# Redesigning a nanobody against a Bacillaceae minor capsid protein

The target is a minor capsid protein from Bacillaceae: MIRSIPLSLLVHEVTYEEYLENERYGETYAQPVTIKKVRMEPVLSQQQRTSATVREQSMDRYILFFDMTHSEPKVQFKEKSKVTFNGQTYTVSKVSEVYAFSTIPHHIEVMLA

The starting nanobody, numbered sequentially along its chain, is: EVQLVESGGGLVQPGGSLRLSCAASGFFIGLNTAIGWVRRAPGKGEELVARISLIYGATSYADSVKGRFTISADISKNTAYLQMNSLRVEDTAVYYCAKAKSSSPDDDDDFEYWGQGTLVTVSS

The predicted pose of the binder on its target:
Amino acid sequence: MIRSIPLSLLVHEVTYEEYLENERYGETYAQPVTIKKVRMEPVLSQQQRTSATVREQSMDRYILFFDMTHSEPKVQFKEKSKVTFNGQTYTVSKVSEVYAFSTIPHHIEVMLA
Amino acid sequence: EVQLVESGGGLVQPGGSLRLSCAASGFFIGLNTAIGWVRRAPGKGEELVARISLIYGATSYADSVKGRFTISADISKNTAYLQMNSLRVEDTAVYYCAKAKSSSPDDDDDFEYWGQGTLVTVSS
């Protein structure tokens, strides 16, 4: 049986500011929304010409996991939006909806740069 | 470099218990990780004993070990475990920890990284 992401793993909160495209005034952002019960996981970056090691990451990238059952509030993630976690701000580079055996996503994976 | 290192094997009497550990390096065990335990006994092929997919909250077991073995993972220690209880002589095998290519339940036979294995011997 396919289940939602275990709640015990959804221990993070982030602040999300939706990117608002405006040809006249440049980049603007919507009011911040606090999203609860999500998971932020780092992605290892590979150093050139040397062995990759967890302690020597040159640039942190993250994946934000948003579970369609537990995470709140529901948000339609948009590329170029801002996500702030522990005082660090990241840009949404890719949004992937992941389906199990339903017409509704099981969860959403948000790549952050 | 991706590595999986098993430990915790050894000699145990029937009815006994062992806990195998699988320490990962070169990647993080996280939500998109699926880990399996595969065993190989003399004269037999490989048997997928247990598999865990964290993002789906899913575990699966071979019929031969259901109710006796429990797979788990501790993200904070980057380690997966196989708790083996009520061991029988037929559980004697080399046990391998393996990382699946995908966390999808449909890919449970498709492993990309393997440990060196740890021997479990169950005998009187």

All structures and binding outcomes here are computed predictions, not measurements.

## F28R+L31R

The first variant puts two arginines into the binder's CDR1. F28 rests against target P42 and L44, while L31 sits among target I5, L9, R39, E41 and F65 and makes a backbone hydrogen bond to E41.

Predicted binding after F28R+L31R is far weaker, so the starting design stays. The variant has no reliable bound structure. A charged side chain may suit the partly hydrophobic surroundings of L31 poorly, though the two changes cannot be separated.

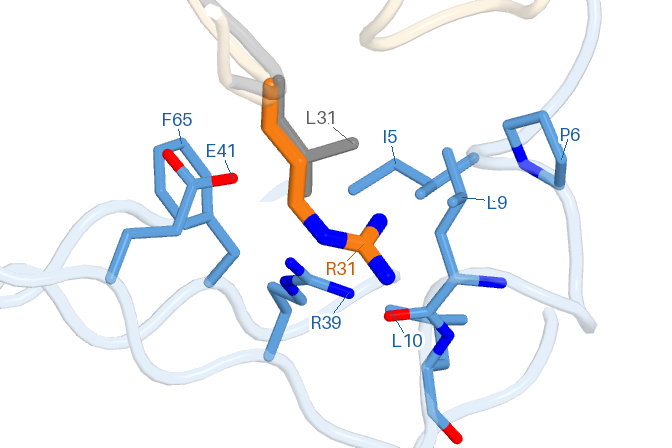
L31R overlaid on the earlier design's pose near target I5, L9, R39, E41 and F65, with the old side chain gray, the new one orange and target residues blue. Only one of the repeated predictions is pictured each time, with dashes for its possible hydrogen bonds; a bond that most other predictions lack is treated as absent in the text.

## F28Y+P105G

Binder F28, beside target P42 and L44, gains a hydroxyl group. In CDR3, P105, which touches target I2, becomes glycine.

The binder bearing F28Y+P105G is predicted to stick about as well as the starting design, which is retained. Y28 keeps the same partners, while G105 makes no lasting contact. The proline's contact may be worth little, unless the two changes offset each other.

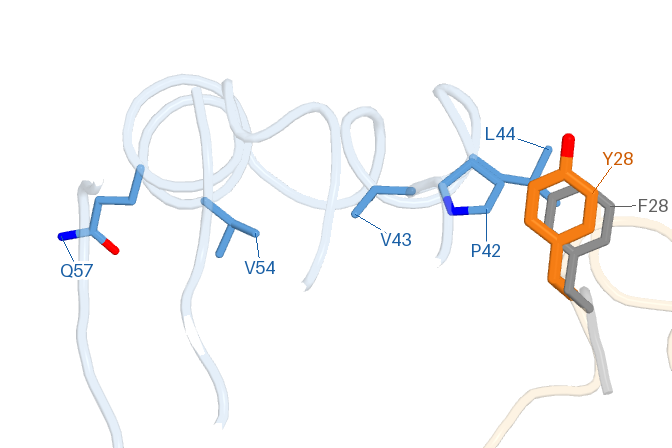
F28Y with target P42, V43 and L44.

## Y56L

In CDR2, binder Y56 lies against target I2 and H106, and its backbone hydrogen-bonds to that of target R3. Leucine replaces its ring with a branched aliphatic group.

The computed verdict on Y56L is greatly reduced binding, and the change is dropped. No dependable pose emerges. Leucine has the same backbone groups, so the loss probably traces to the tyrosine side chain, whose packing may hold that backbone in place.

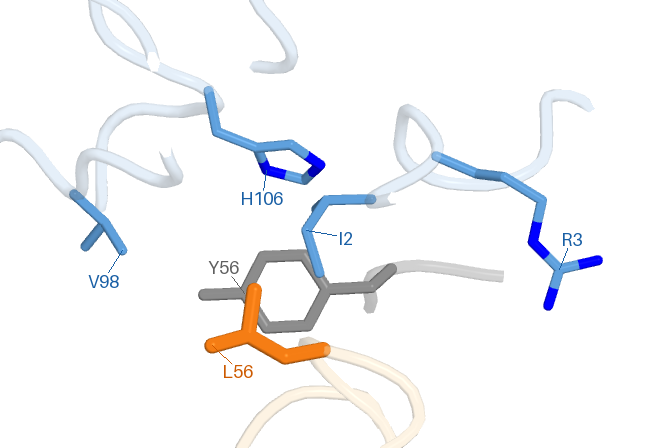
Y56L with target I2, R3, V98 and H106.

## N32I+I55W

Binder N32, in CDR1, touches target F65 and hydrogen-bonds to E109. Binder I55, in CDR2, nestles against target I5, F65 and H107. This variant makes the first nonpolar and the second much larger.

The modelled interaction of the N32I+I55W variant loses much of its strength against the starting design, and its contacts cannot be assigned. Isoleucine's side chain cannot hydrogen-bond to E109, and tryptophan may crowd its neighbours; either could be responsible.

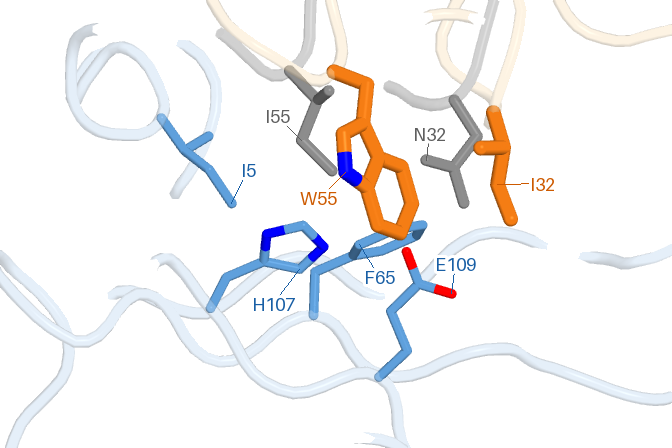
N32I+I55W overlaid on the earlier design's pose, with target I5, F65, H107 and E109.

## F28R+Y56R

Arginine replaces two of the binder's aromatic residues: F28, next to target P42 and L44, and Y56, which meets target I2, R3 and H106.

Binding after F28R+Y56R is predicted to be far weaker than in the starting design. No convincing complex forms in the prediction. Losing the tyrosine could be enough, as Y56L suggests, but R28 may contribute.

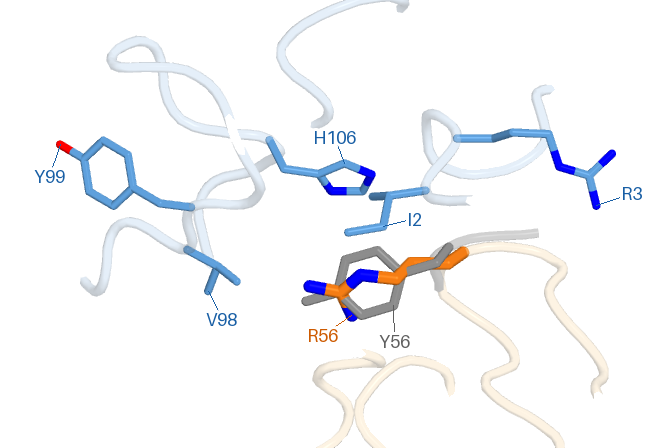
Y56R with target I2, R3, V98 and H106.

## L31Y+I55K

Binder L31 and I55 both lean on target I5 and F65, from CDR1 and CDR2 respectively. Here they become tyrosine and lysine.

The binder bearing L31Y+I55K is expected to stick far worse than the starting design, which remains the best design so far. Its placement on the target is uncertain. The shared hydrophobic patch plausibly disfavors the extra bulk at 31, the charge at 55, or both.

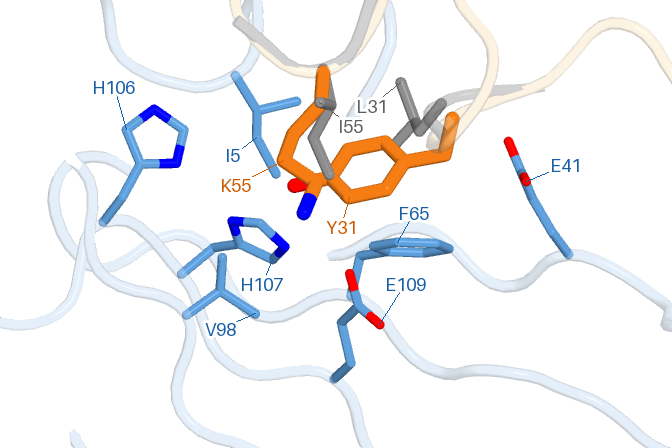
L31Y+I55K overlaid on the earlier design's pose, with target I5, E41, F65 and H107.

## L54I+G57N

Two CDR2 residues at the edge of the interface change. Binder L54 only grazes target P6 and L9, and binder G57 only grazes target R3 and P6.

The predicted verdict on L54I+G57N is improved binding, and both changes are carried forward. I54 remains peripheral, but N57 settles against target R3 and P6 and gains a backbone hydrogen bond to R3. These new contacts offer a likely explanation, although neither change is tested alone.

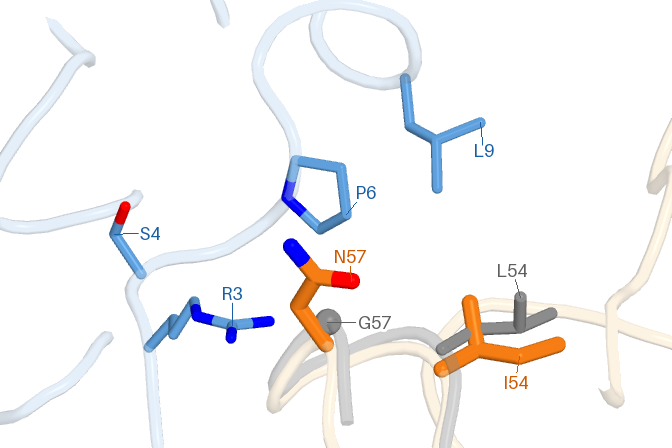
L54I+G57N with target R3, S4, P6 and L9.

## N57L

The binder's new N57, with its hydrogen bond to target R3 and its contact with R3 and P6, becomes leucine, which is similar in size but nonpolar.

The modelled interaction of the N57L variant loses a great deal of strength against the best design so far, so N57 stays. There is no trustworthy pose to inspect. The starting glycine manages without the hydrogen bond, so leucine probably does further harm, perhaps by fitting badly or by resisting a backbone shape that glycine and asparagine adopt easily.

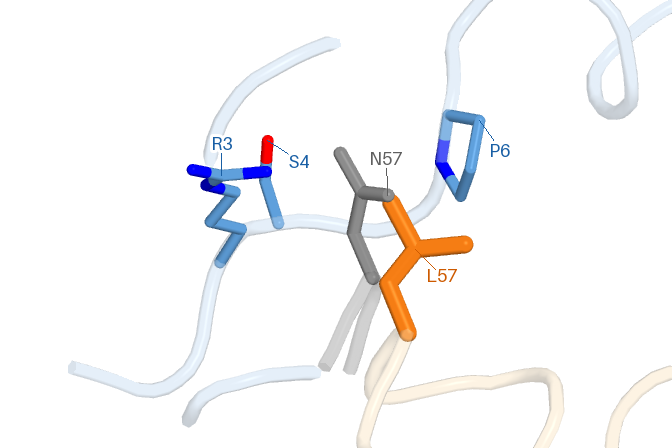
N57L with target R3, S4 and P6.

## N32A+Y56T

Two binder side chains shrink. N32 gives up the amide that reaches target E109 beside F65, and Y56 gives up the ring that meets target I2 and H106.

Computed binding after N32A+Y56T is far weaker than in the best design so far, and neither change is kept. The binding geometry is unresolved. The result fits a need for tyrosine at 56, with a possible added cost from the lost hydrogen bond at 32.

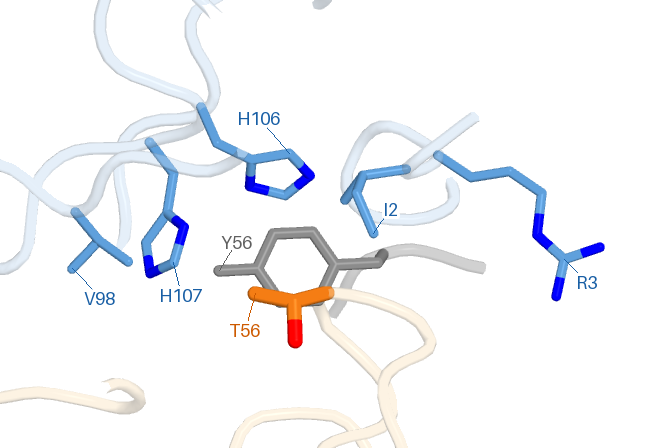
Y56T with target I2, R3, H106 and H107.

## N32G+I55L

Glycine removes the side chain of binder N32, the partner of target F65 and E109. Leucine shifts the branch point of binder I55, which contacts target I5, F65 and H107.

The binder bearing N32G+I55L is predicted to hold the target far less well than the best design so far and is set aside. It finds no clear binding position. Glycine may loosen CDR1 as well as losing the link to E109, or the site at 55 may need isoleucine's exact shape.

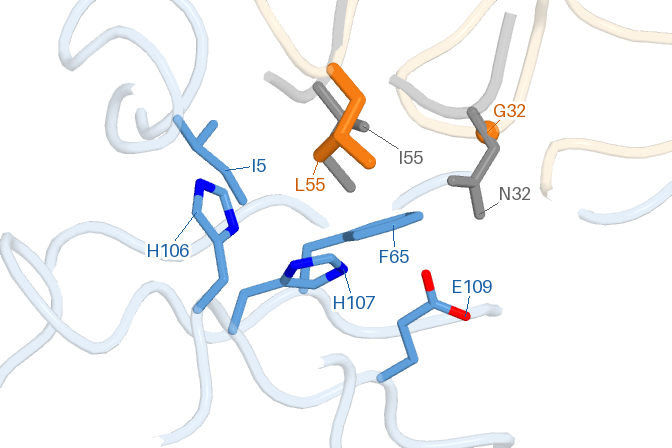
N32G+I55L with target I5, F65, H107 and E109.

## F28R+N57E

Binder F28, against target P42 and L44, takes a positive charge. Binder N57, against target R3 and P6, takes a negative one.

The computed verdict on F28R+N57E is reduced binding, so the best design so far stands. R28 still touches target P42 but loses L44 and comes close to the like charge of target R39. E57 stays against target R3 and P6, without the hydrogen bond and with no salt bridge to R3. Charge repulsion and the missing bond are both plausible costs.

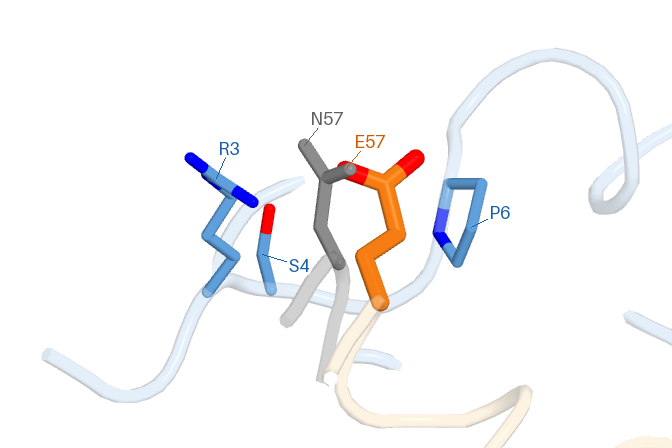
N57E with target R3, S4 and P6.

## Y56Q

Binder Y56, which lies on target I2 and H106 and pairs its backbone with R3, becomes a flexible, polar glutamine.

The predicted interaction of the Y56Q variant falls far below that of the best design so far, and the tyrosine stays. No reliable contacts can be read. Since neither leucine nor glutamine substitutes on its own, the broad aromatic side chain is probably what this site favors.

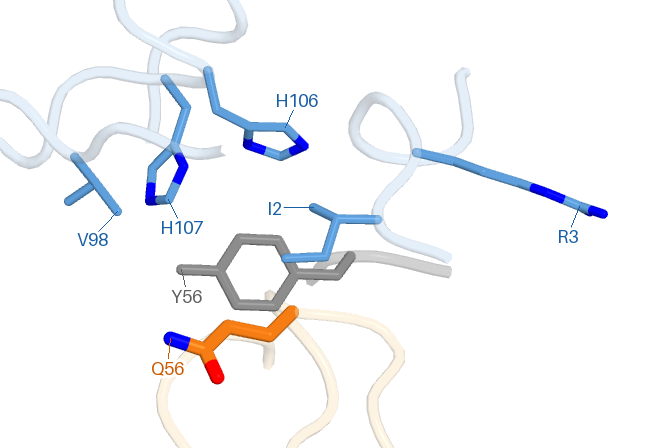
Y56Q with target I2, R3, V98 and H106.

## L31R+Y56V

Arginine replaces binder L31 among target I5, L9, R39, E41 and F65, while valine replaces binder Y56 beside target I2 and H106.

Modelled binding after L31R+Y56V is far weaker, leaving the best design so far in place. The prediction settles on no firm arrangement. Both positions have figured in large losses already, and either a charge near target R39 or the missing ring could account for this one.

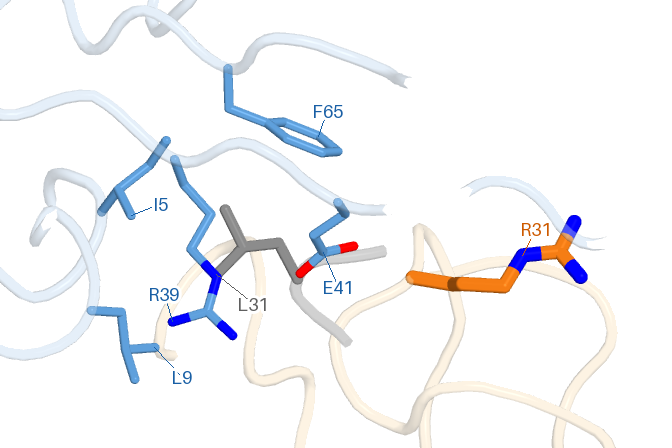
L31R overlaid on the earlier design's pose, with target I5, L9, R39, E41 and F65.

## N32R

Binder N32 touches target F65 and hydrogen-bonds to E109. This variant changes it alone, to the longer, positively charged arginine.

The binder bearing N32R is predicted to stick better than the best design so far, and the change joins L54I+G57N. R32 forms a salt bridge with target E109, keeps the contact with F65 and reaches I63. Arginine likely suits this spot because its hydrocarbon stem can lie along nonpolar residues while its tip pairs with the acid.

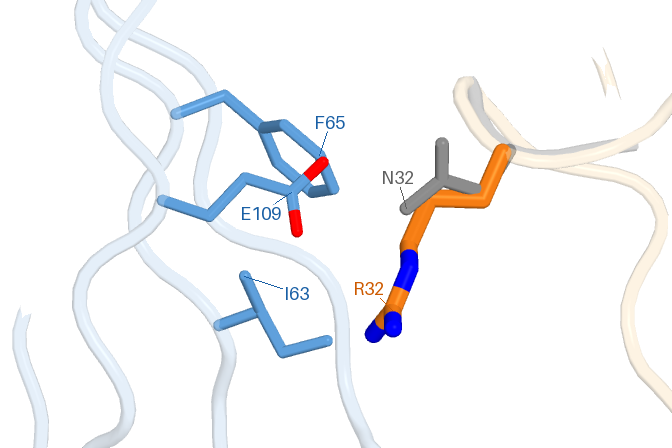
N32R with target I63, F65 and E109.

## F28K+G30A

In the best design so far, binder F28 contacts target P42, L44 and M59, and its CDR1 neighbour G30 just brushes target E41. They become lysine and alanine.

The predicted verdict on F28K+G30A is improved binding, and both changes are kept. K28 has no persistent target contact, A30 still only brushes E41, and binder R32 loses its contact with target I63. The contacts therefore do not explain the gain. Alanine might steady the loop, but no variant isolates it.

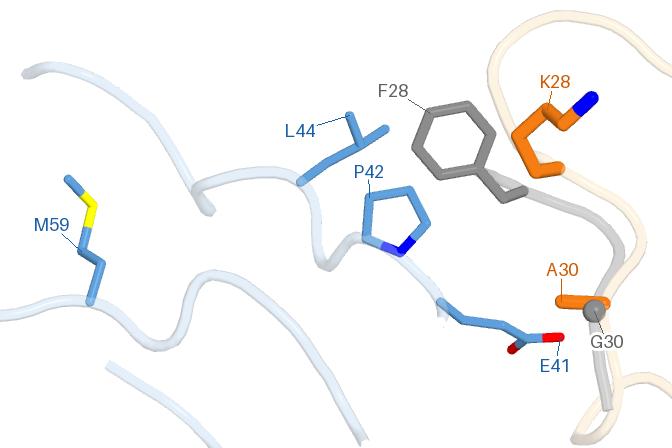
F28K+G30A with target E41, P42, L44 and M59.

## I54F+N57M

Binder I54 lightly touches target P6 and L9, and binder N57 at this stage rests only on P6. Both receive larger, hydrophobic side chains.

The computed interaction of the I54F+N57M variant is much weaker than that of the best design so far, and neither change is adopted. Its pose is too uncertain to interpret. The result echoes N57L and suggests that a bulky nonpolar residue suits position 57 poorly, though F54 may also interfere.

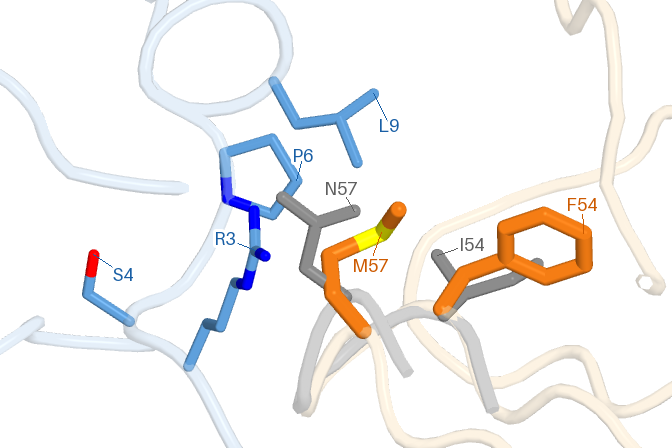
I54F+N57M with target R3, S4, P6 and L9.

## The final design: F28K+G30A+N32R+L54I+G57N

The best design overall has a confidently modelled interface and is predicted to bind far better than the starting nanobody.

Its sequence is: EVQLVESGGGLVQPGGSLRLSCAASGFKIALRTAIGWVRRAPGKGEELVARISIIYNATSYADSVKGRFTISADISKNTAYLQMNSLRVEDTAVYYCAKAKSSSPDDDDDFEYWGQGTLVTVSS

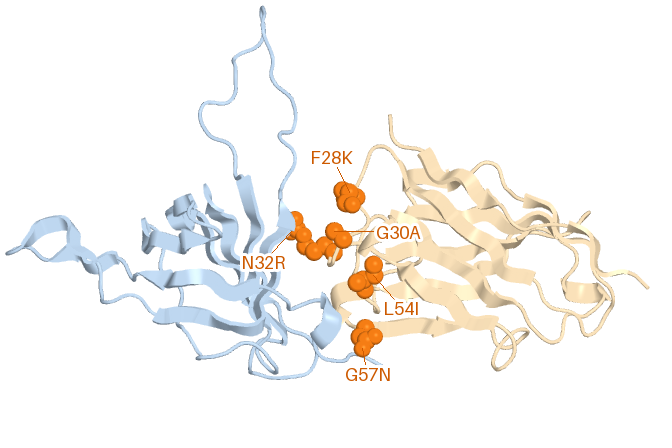
The whole final complex, with the target pale blue, the binder pale orange and the side chains that differ from the start as orange spheres.

## What this target wants from a binder

The predictions favor an interface carried by CDR1 and CDR2. Binder L31 and I55 cover the hydrophobic patch around target I5 and F65, and L31 adds a backbone hydrogen bond to E41. Every variant that alters either fares far worse, always alongside a second change, so keeping these aliphatic residues is the cautious choice. The case for binder Y56, on target I2 and H106 and backbone-paired with R3, is more direct, because single replacements sharply weaken predicted binding.

Around this core, the predictions favor arginine at binder position 32, to pair with target E109, and asparagine at 57, beside target P6. Position 28 need not be aromatic, since lysine does well there together with A30. I54 is retained without a clear role of its own.

The changes to avoid, according to the predictions, are removing the ring at 56, placing a bulky hydrophobic residue at 57 and, less certainly, adding bulk or charge at 31 and 55 or placing arginine at 28, where it can approach target R39.